# Shaping a nanobody against an ArsR/SmtB family transcription factor

The target is a metalloregulator of the ArsR/SmtB family from Actinomycetes: MDADSRCGRHVESPYVELAVEVFSMLADATRVRIVLALADGELAVNDLAERVGKSPAAVSQHLAKLRLARVVSTRQEGTRVFYRLMNEHARQLVADAIFQAEHQLGGTPAHHHGEASDADRTA

The starting binder is a 114-residue nanobody: QVQLVESGGGLVQAGGSLRLSCAASGSISRAFRTGWYRQAPGKQRELVAAIYLGGSTLYADSVKGRFTLSRDNAKNTVYLQMNSLKPEDTAVYYCNVLIYRDYWGQGTQVTVSS

Backbone model:
């Protein structure tokens, strides 16, 4: 009996729904920027907010979703909470997504001319 | 904060070679993307070559087989070896590193005369 006798016409994995949940959590520009910001280590919410250009409240809501999806974890030091990537997989997924997007566009970045202004940083 | 300084540009005859260097003021070993872009007058900036976290590389079709990207993490330096240069390669070449945001150098002019 070959490998596809009962389930060979479809991709079957007990982890398909889990993988979709991970992709759903990364299907948001702010959450991708949070993953980028955490690539080199842990940060508190206010530092993350500054780096991604969003309010601390907005970043906290995204971090709660990423924590529930087990993309990030926390460490407490006194009254401060620091966020970090759970492991290297989220970093690599984001890197692969950026590579794929640039391959599709032939490498022309939409905003490579330094269009990031002071207004973009503060908005 | 990362500062990027390009060098190695200049004027060269068609068929010649140049090696561009980009020195980074901080570590680039964990960057999501490191590479070179170029912009010719009246055109949009385009990717020339990049290496991504995990080792995947991308070259513009127009430079494949002629240009080679390399990175020296110990020196925080990225290189672009440009061989068999054509007048169409004339542009300002920009070093780029993506960490949590894109960092850009000031650019270095490459001019290829026929």
């Amino acid at each position: 009996m070959d490998a596809d006798s009962r389930c060979g016409r479809h991709v079957e994995s007990p982890y398909v729904e889990l993988a979709v949940e991970v992709f759903s959590m990364l299907a948001d520009a702010t959450r991708v920027r949070i993953v980028l910001a955490l690539a080199d280590g842990e940060l508190a919410v206010n530092d993350l907010a500054e780096r991604v250009g969003k309010s601390p409240a907005a970043v906290s809501q995204h971090l709660a979703k990423l924590r529930l999806a087990r993309v990030v974890s926390t460490r407490q030091e006194g009254t401060r909470v620091f966020y970090r990537l759970m492991n290297e997989h989220a970093r690599q997924l984001v890197a692969d997504a950026i590579f794929q997007a640039e391959h599709q566009l032939g490498g022309t970045p939409a905003h490579h001319h330094g269009e990031a202004s002071d207004a973009d940083r503060t908005a | 904060q990362v500062q990027l300084v390009e060098s190695g540009g200049g004027l060269v005859q068609a068929g010649g070679s140049l090696r561009l260097s980009c020195a980074a003021s901080g570590s680039i070993s964990r960057a999501f993307r490191t590479g070179w872009y170029r912009q010719a007058p009246g055109k949009q900036r385009e990717l020339v070559a990049a290496i991504y976290l995990g080792g995947s590389t991308l070259y513009a079709d127009s430079v494949k087989g002629r240009f080679t990207l390399s990175r020296d993490n110990a020196k925080n330096t990225v290189y672009l070896q440009m061989n068999s240069l054509k007048p169409e390669d004339t542009a300002v070449y920009y070093c780029n590193v993506l960490i949590y945001r894109d960092y850009w150098g000031q650019g270095t002019q490459v001019t290829v005369s026929s």

The site is mostly helical. The target offers nonpolar surface at L36, A37, A95, I98 and F99, along with polar or charged residues such as D40, R51, R91, Q92, E102 and H103. All three of the nanobody's binding loops, CDR1 to CDR3, reach it. Numbering runs sequentially along each chain and follows no antibody scheme.

All structures and changes in binding described here come from computation, not from experiment. Each mutant is compared with the parent, meaning the best design so far.

## 1. R30G

What happens when R30G removes a charged side chain from CDR1?

Prediction: Binding is expected to stay about the same, and the parent is kept. Binder R30 forms salt bridges with target D40 and E88 and a hydrogen bond to the A39 backbone, but lies near the positive R91. Glycine has only a backbone hydrogen bond to target R91. Relief from repulsion may offset the lost attractions.

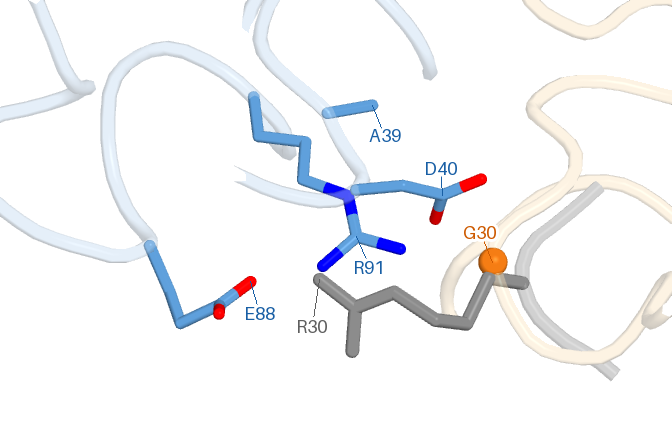
R30G, with the old residue in gray, the new in orange, and target A39, D40, E88 and R91 in blue. In every panel, a dashed line is a polar contact in that particular model; the discussion ignores those that don't recur across predictions.

## 2. L98T

How does CDR3 respond to the smaller, more polar side chain of L98T?

Prediction: Predicted affinity decreases sharply, so leucine stays. Binder L98 rests against target I98, whereas the mutant cannot be placed reliably on the target. Threonine is probably too short and polar to maintain this hydrophobic contact.

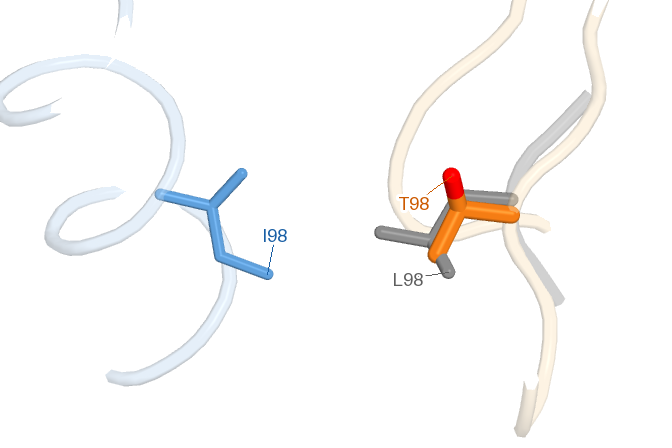
L98T beside target I98.

## 3. G54T

What does adding a side chain to CDR2 with G54T do?

Prediction: It is predicted to impair binding and is not kept. Binder G54 only grazes target Q92, and with threonine the binding arrangement becomes uncertain. So faint a contact explains little, though the loop may need a backbone shape that glycine adopts easily.

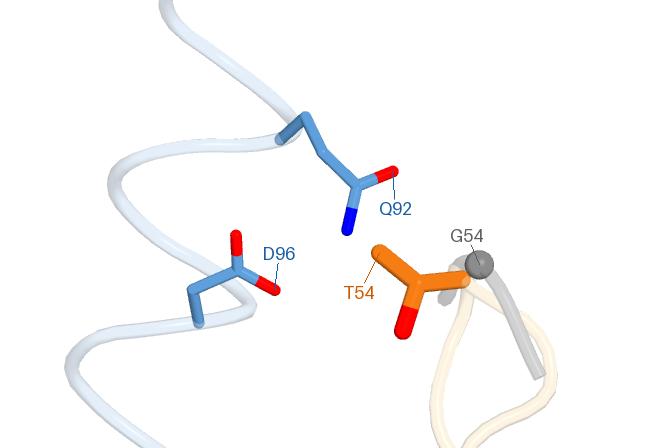
G54T overlaid on the parent's pose, near target Q92 and D96.

## 4. Y100R

How does Y100R, exchanging a CDR3 ring for a positive charge, fare?

Prediction: This mutant is expected to be a much weaker binder, and the parent stands. Binder Y100 lies against target A37 and R51, and no dependable complex emerges with arginine. A likely reason is that a neutral ring can cover this patch more comfortably than a charged group.

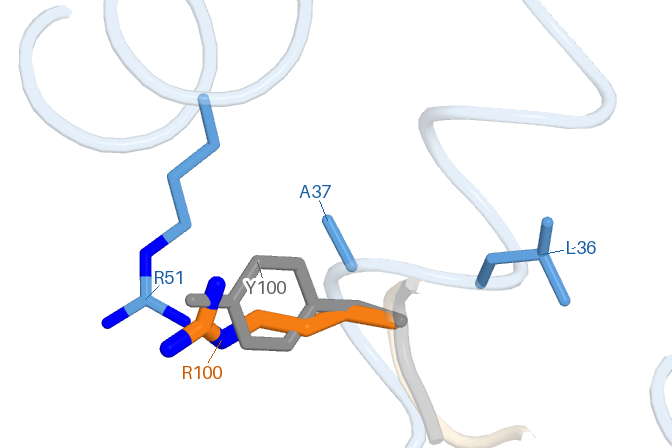
Y100R with target L36, A37 and R51.

## 5. L53I/L58V

Do two conservative CDR2 substitutions, L53I/L58V, make a difference?

Prediction: The pair is predicted to diminish binding greatly and is dropped. Binder L53 contacts target R91 and A95 and hydrogen-bonds through its backbone to Q92, while binder L58 meets target F99, E102 and H103. The mutant's placement is unresolved. Both new side chains branch next to the backbone, which may spoil the fit, but neither can be blamed alone.

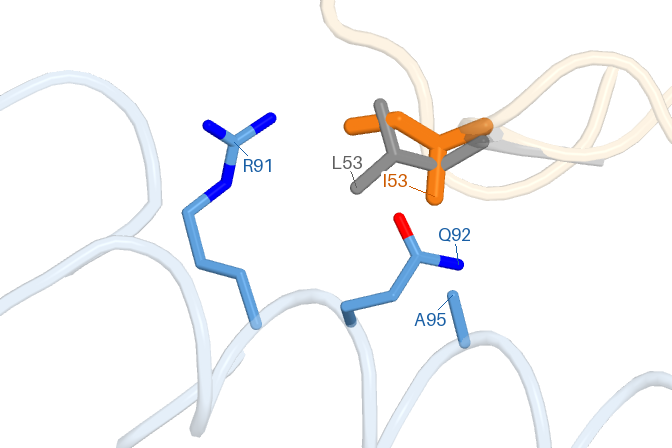
L53I superimposed on the parent's pose, with target R91, Q92 and A95.

## 6. F32L

What follows when F32L trims an aromatic residue in CDR1?

Prediction: Predicted affinity increases, and this mutant becomes the parent. Binder F32 touches target L36, A39, R91, V94 and A95, of which leucine keeps L36 and A95. Elsewhere, binder L53 gains contact with target Q92, and binder L58 loses target F99. A smaller side chain may sit more easily here, even though it touches less.

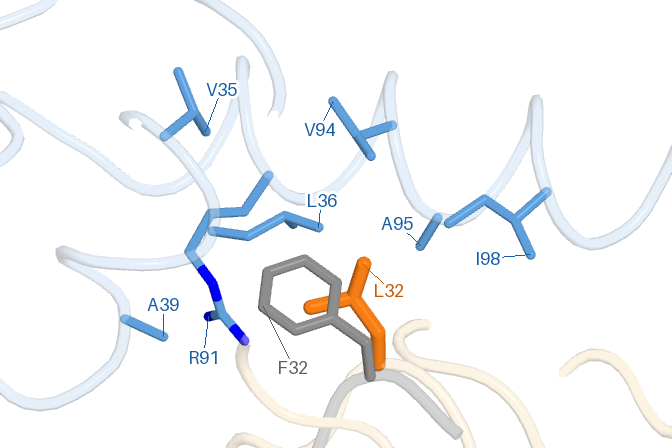
F32L among target L36, A39, R91, V94 and A95.

## 7. G54I/I99Y

What comes of adding bulk to CDR2 and CDR3 with G54I/I99Y?

Prediction: A far weaker binder is expected, so neither substitution is retained. In the parent, G54 skims target Q92, and binder I99 skims target L36, A39 and D40. The mutant finds no well-defined position. Losing glycine may contribute, as with G54T, but the tyrosine's effect cannot be separated.

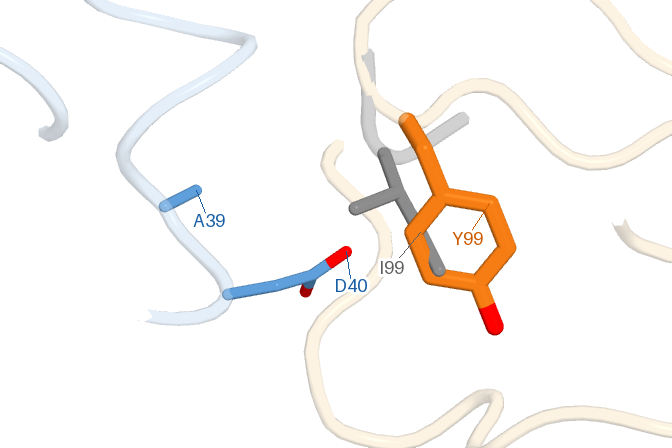
I99Y near target A39 and D40.

## 8. Y52K/Y100E

What if Y52K/Y100E replaces tyrosines in CDR2 and CDR3 with charged residues?

Prediction: Together they are predicted to impair binding severely, leaving the parent unchanged. Binder Y52 lies against target I98 and F99 and hydrogen-bonds to E102, while binder Y100 covers target L36, A37 and R51. Glutamate could in principle pair with that arginine, yet the mutant has no trustworthy binding mode. The lost ring contacts plausibly outweigh any new attraction.

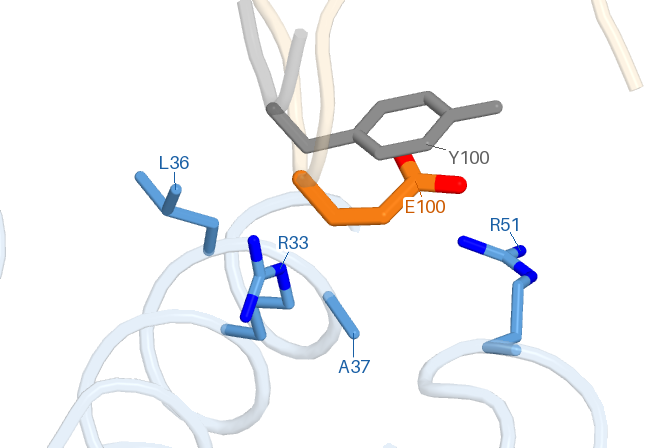
Y100E with the target's R33, L36, A37 and R51.

## 9. L32T/T57L

How does L32T/T57L, making CDR1 more polar and CDR2 less so, affect binding?

Prediction: It is predicted to improve binding, and both substitutions carry forward. Binder T32 keeps leucine's contacts with target L36 and A95, and binder residue 57 only brushes target F99 before and after. The nanobody shifts, and its Y100 loses contact with target L36. These contacts do not explain the gain or show which substitution supplies it.

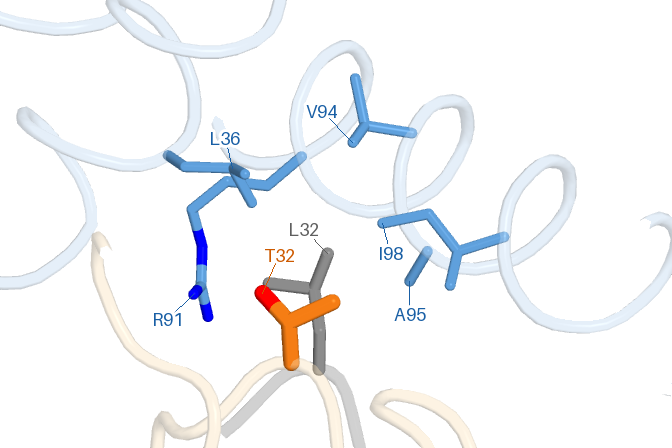
L32T amid target L36, R91, V94, A95 and I98.

## 10. Y52N

What is the effect of a short amide in CDR2, through Y52N?

Prediction: Predicted affinity decreases steeply, and tyrosine stays. Asparagine keeps target F99 but exchanges I98 for A95, and hydrogen-bonds to D96 instead of E102. As the binder moves, its R33 and A50 reach target F99, and its Y37 bonds to target E102. However, binder L53 lets go of target Q92, and binder L58 of target E102. The new contacts apparently cannot replace the arrangement that tyrosine supports.

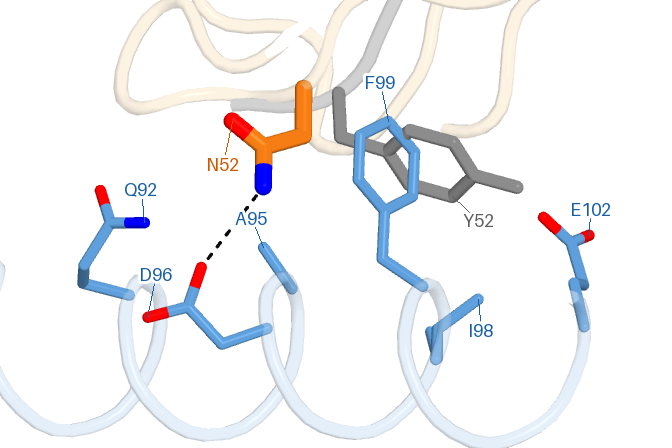
Y52N with target A95, D96, I98, F99 and E102.

## 11. D102K/Y103P

Does D102K/Y103P, a charge reversal and a proline at the end of CDR3, matter?

Prediction: The mutant is expected to be a weaker binder and is set aside. Neither binder position touches the target consistently, before or after, but the nanobody repositions and its Q44 meets target H111. The cost may be indirect, perhaps through altered loop shape.

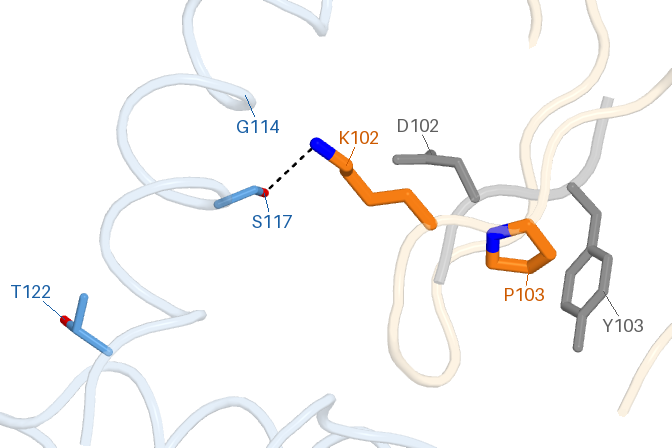
D102K/Y103P with target G114, S117 and T122.

## 12. G54R/S56I

What happens when G54R/S56I enlarges two small CDR2 residues?

Prediction: These substitutions are predicted to diminish binding substantially and are discarded. Where glycine hardly reached target Q92, arginine contacts and hydrogen-bonds to it, adding a salt bridge to target D96. Binder I56 touches target F99 as serine did. In the shifted complex, binder R30 pairs with target D40 and binder Y37 bonds to target E102, but binder L53 loses its backbone hydrogen bond to target Q92. Added contacts may not repay a disturbed CDR2.

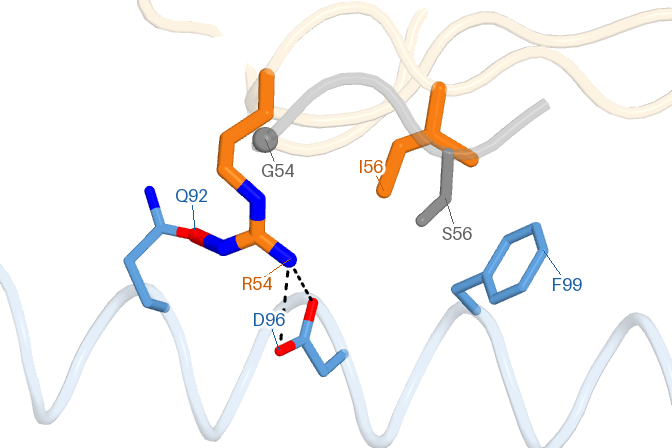
G54R/S56I beside target Q92, D96 and F99.

## 13. L58I

How does moving a side-chain branch in CDR2, with L58I, play out?

Prediction: Predicted affinity decreases, so the parent remains. Both isomers contact target F99, E102 and H103, although the pose changes. The contacts offer no explanation, but branching next to the backbone may fit poorly, which would also be consistent with L53I/L58V.

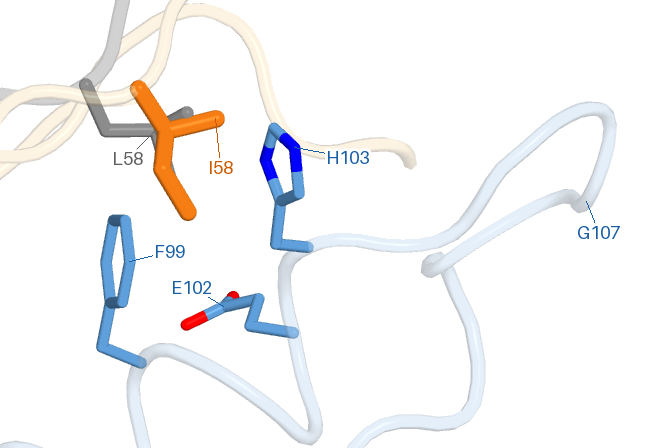
L58I with target F99, E102, H103 and G107.

## 14. T32D

What does a negative charge in CDR1, from T32D, bring?

Prediction: T32D is predicted to impair binding greatly, and threonine is kept. Binder T32 sits against target L36 and A95, while the aspartate mutant has no reliable docking position. Phenylalanine, leucine and threonine are all accommodated here, suggesting that the difficulty is burying a charge against nonpolar surface.

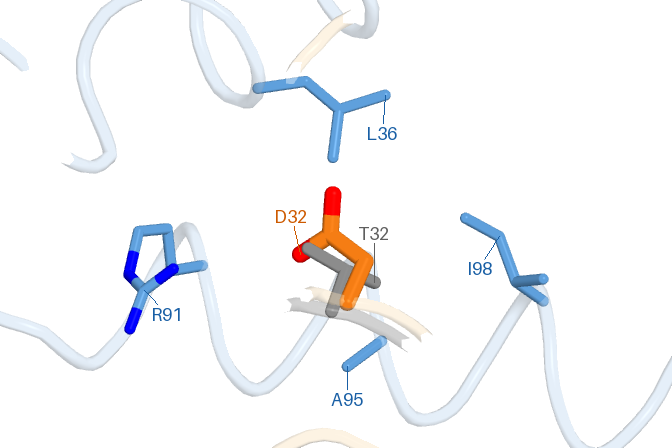
T32D laid onto the parent's pose, with target L36, R91, A95 and I98.

## 15. Y52F/Y103L

What results when Y52F/Y103L makes tyrosines in CDR2 and CDR3 purely hydrophobic?

Prediction: The result is expected to be a much weaker binder and is not adopted. Its placement on the target is uncertain. Phenylalanine retains a ring for target I98 and F99 but lacks the hydroxyl that bonds to E102. That loss is a plausible cause, though binder Y103, despite having no lasting target contact, could matter indirectly.

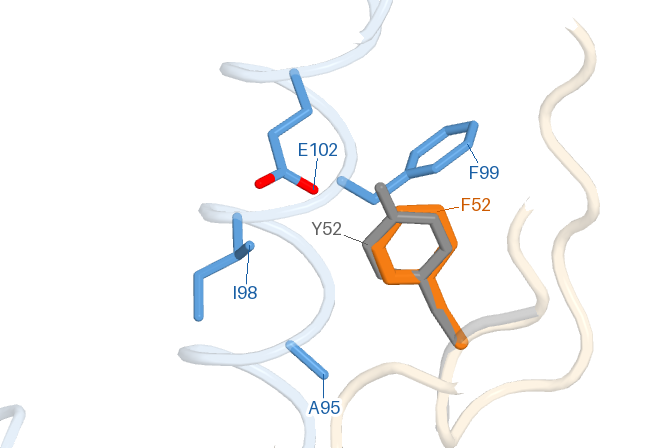
Y52F overlaid on the parent's pose, with target A95, I98, F99 and E102.

## 16. L58N/I99R

How does L58N/I99R, putting an amide in CDR2 and a positive charge in CDR3, fare?

Prediction: The pair is predicted to boost binding, and both are kept. With a shift in pose, binder N58 retains target F99 and H103, gives up E102 and adds a hydrogen bond to H103. Binder I99 made only glancing contact with target L36 and D40, whereas arginine forms a salt bridge with D40. Either polar pairing, or both, could account for the gain.

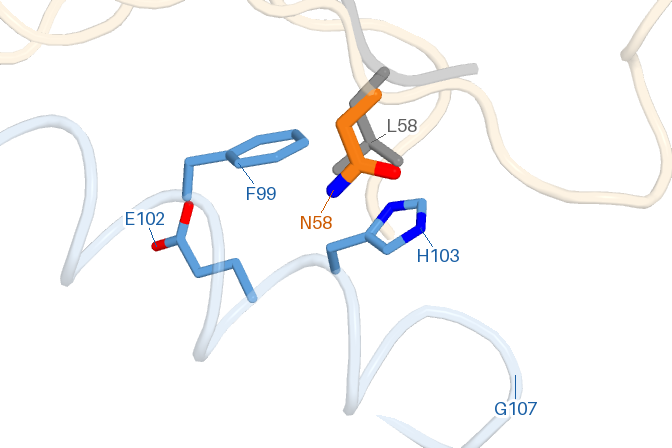
L58N with target F99, E102, H103 and G107.

## What this target wants

The best design carries F32T/T57L/L58N/I99R and is predicted to bind far more strongly than the start, with a confidently modelled interface.

Its sequence is: QVQLVESGGGLVQAGGSLRLSCAASGSISRATRTGWYRQAPGKQRELVAAIYLGGSLNYADSVKGRFTLSRDNAKNTVYLQMNSLKPEDTAVYYCNVLRYRDYWGQGTQVTVSS

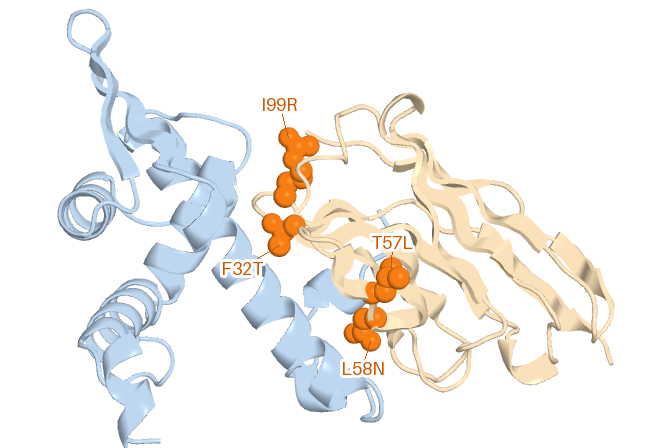
The final complex, with the target in pale blue, the binder in pale orange and the side chains that differ from the start as orange spheres.

The predictions favor nonpolar contacts supported by well-placed polar ones. In CDR2, they favor tyrosine at binder position 52, its ring against target I98 and F99 and its hydroxyl toward E102. Binder L53 lies along target R91, Q92 and A95, and binder R33 supplies a salt bridge to target E102. In CDR3, they favor keeping L98, along with the aromatic Y100 against target A37 and R51.

At binder position 32, an uncharged side chain smaller than phenylalanine appears to suit target L36 and A95. A hydrogen-bonding residue at binder position 58 for target H103 and a positive one at binder position 99 for target D40 are favored together, though their separate contributions are unknown.

The predictions argue against replacing binder G54, putting aspartate at 32 or a charge at 100, and branching next to the backbone at 58. They also caution against remodelling the end of CDR3, or adding contacts at the expense of those that CDR2 already makes.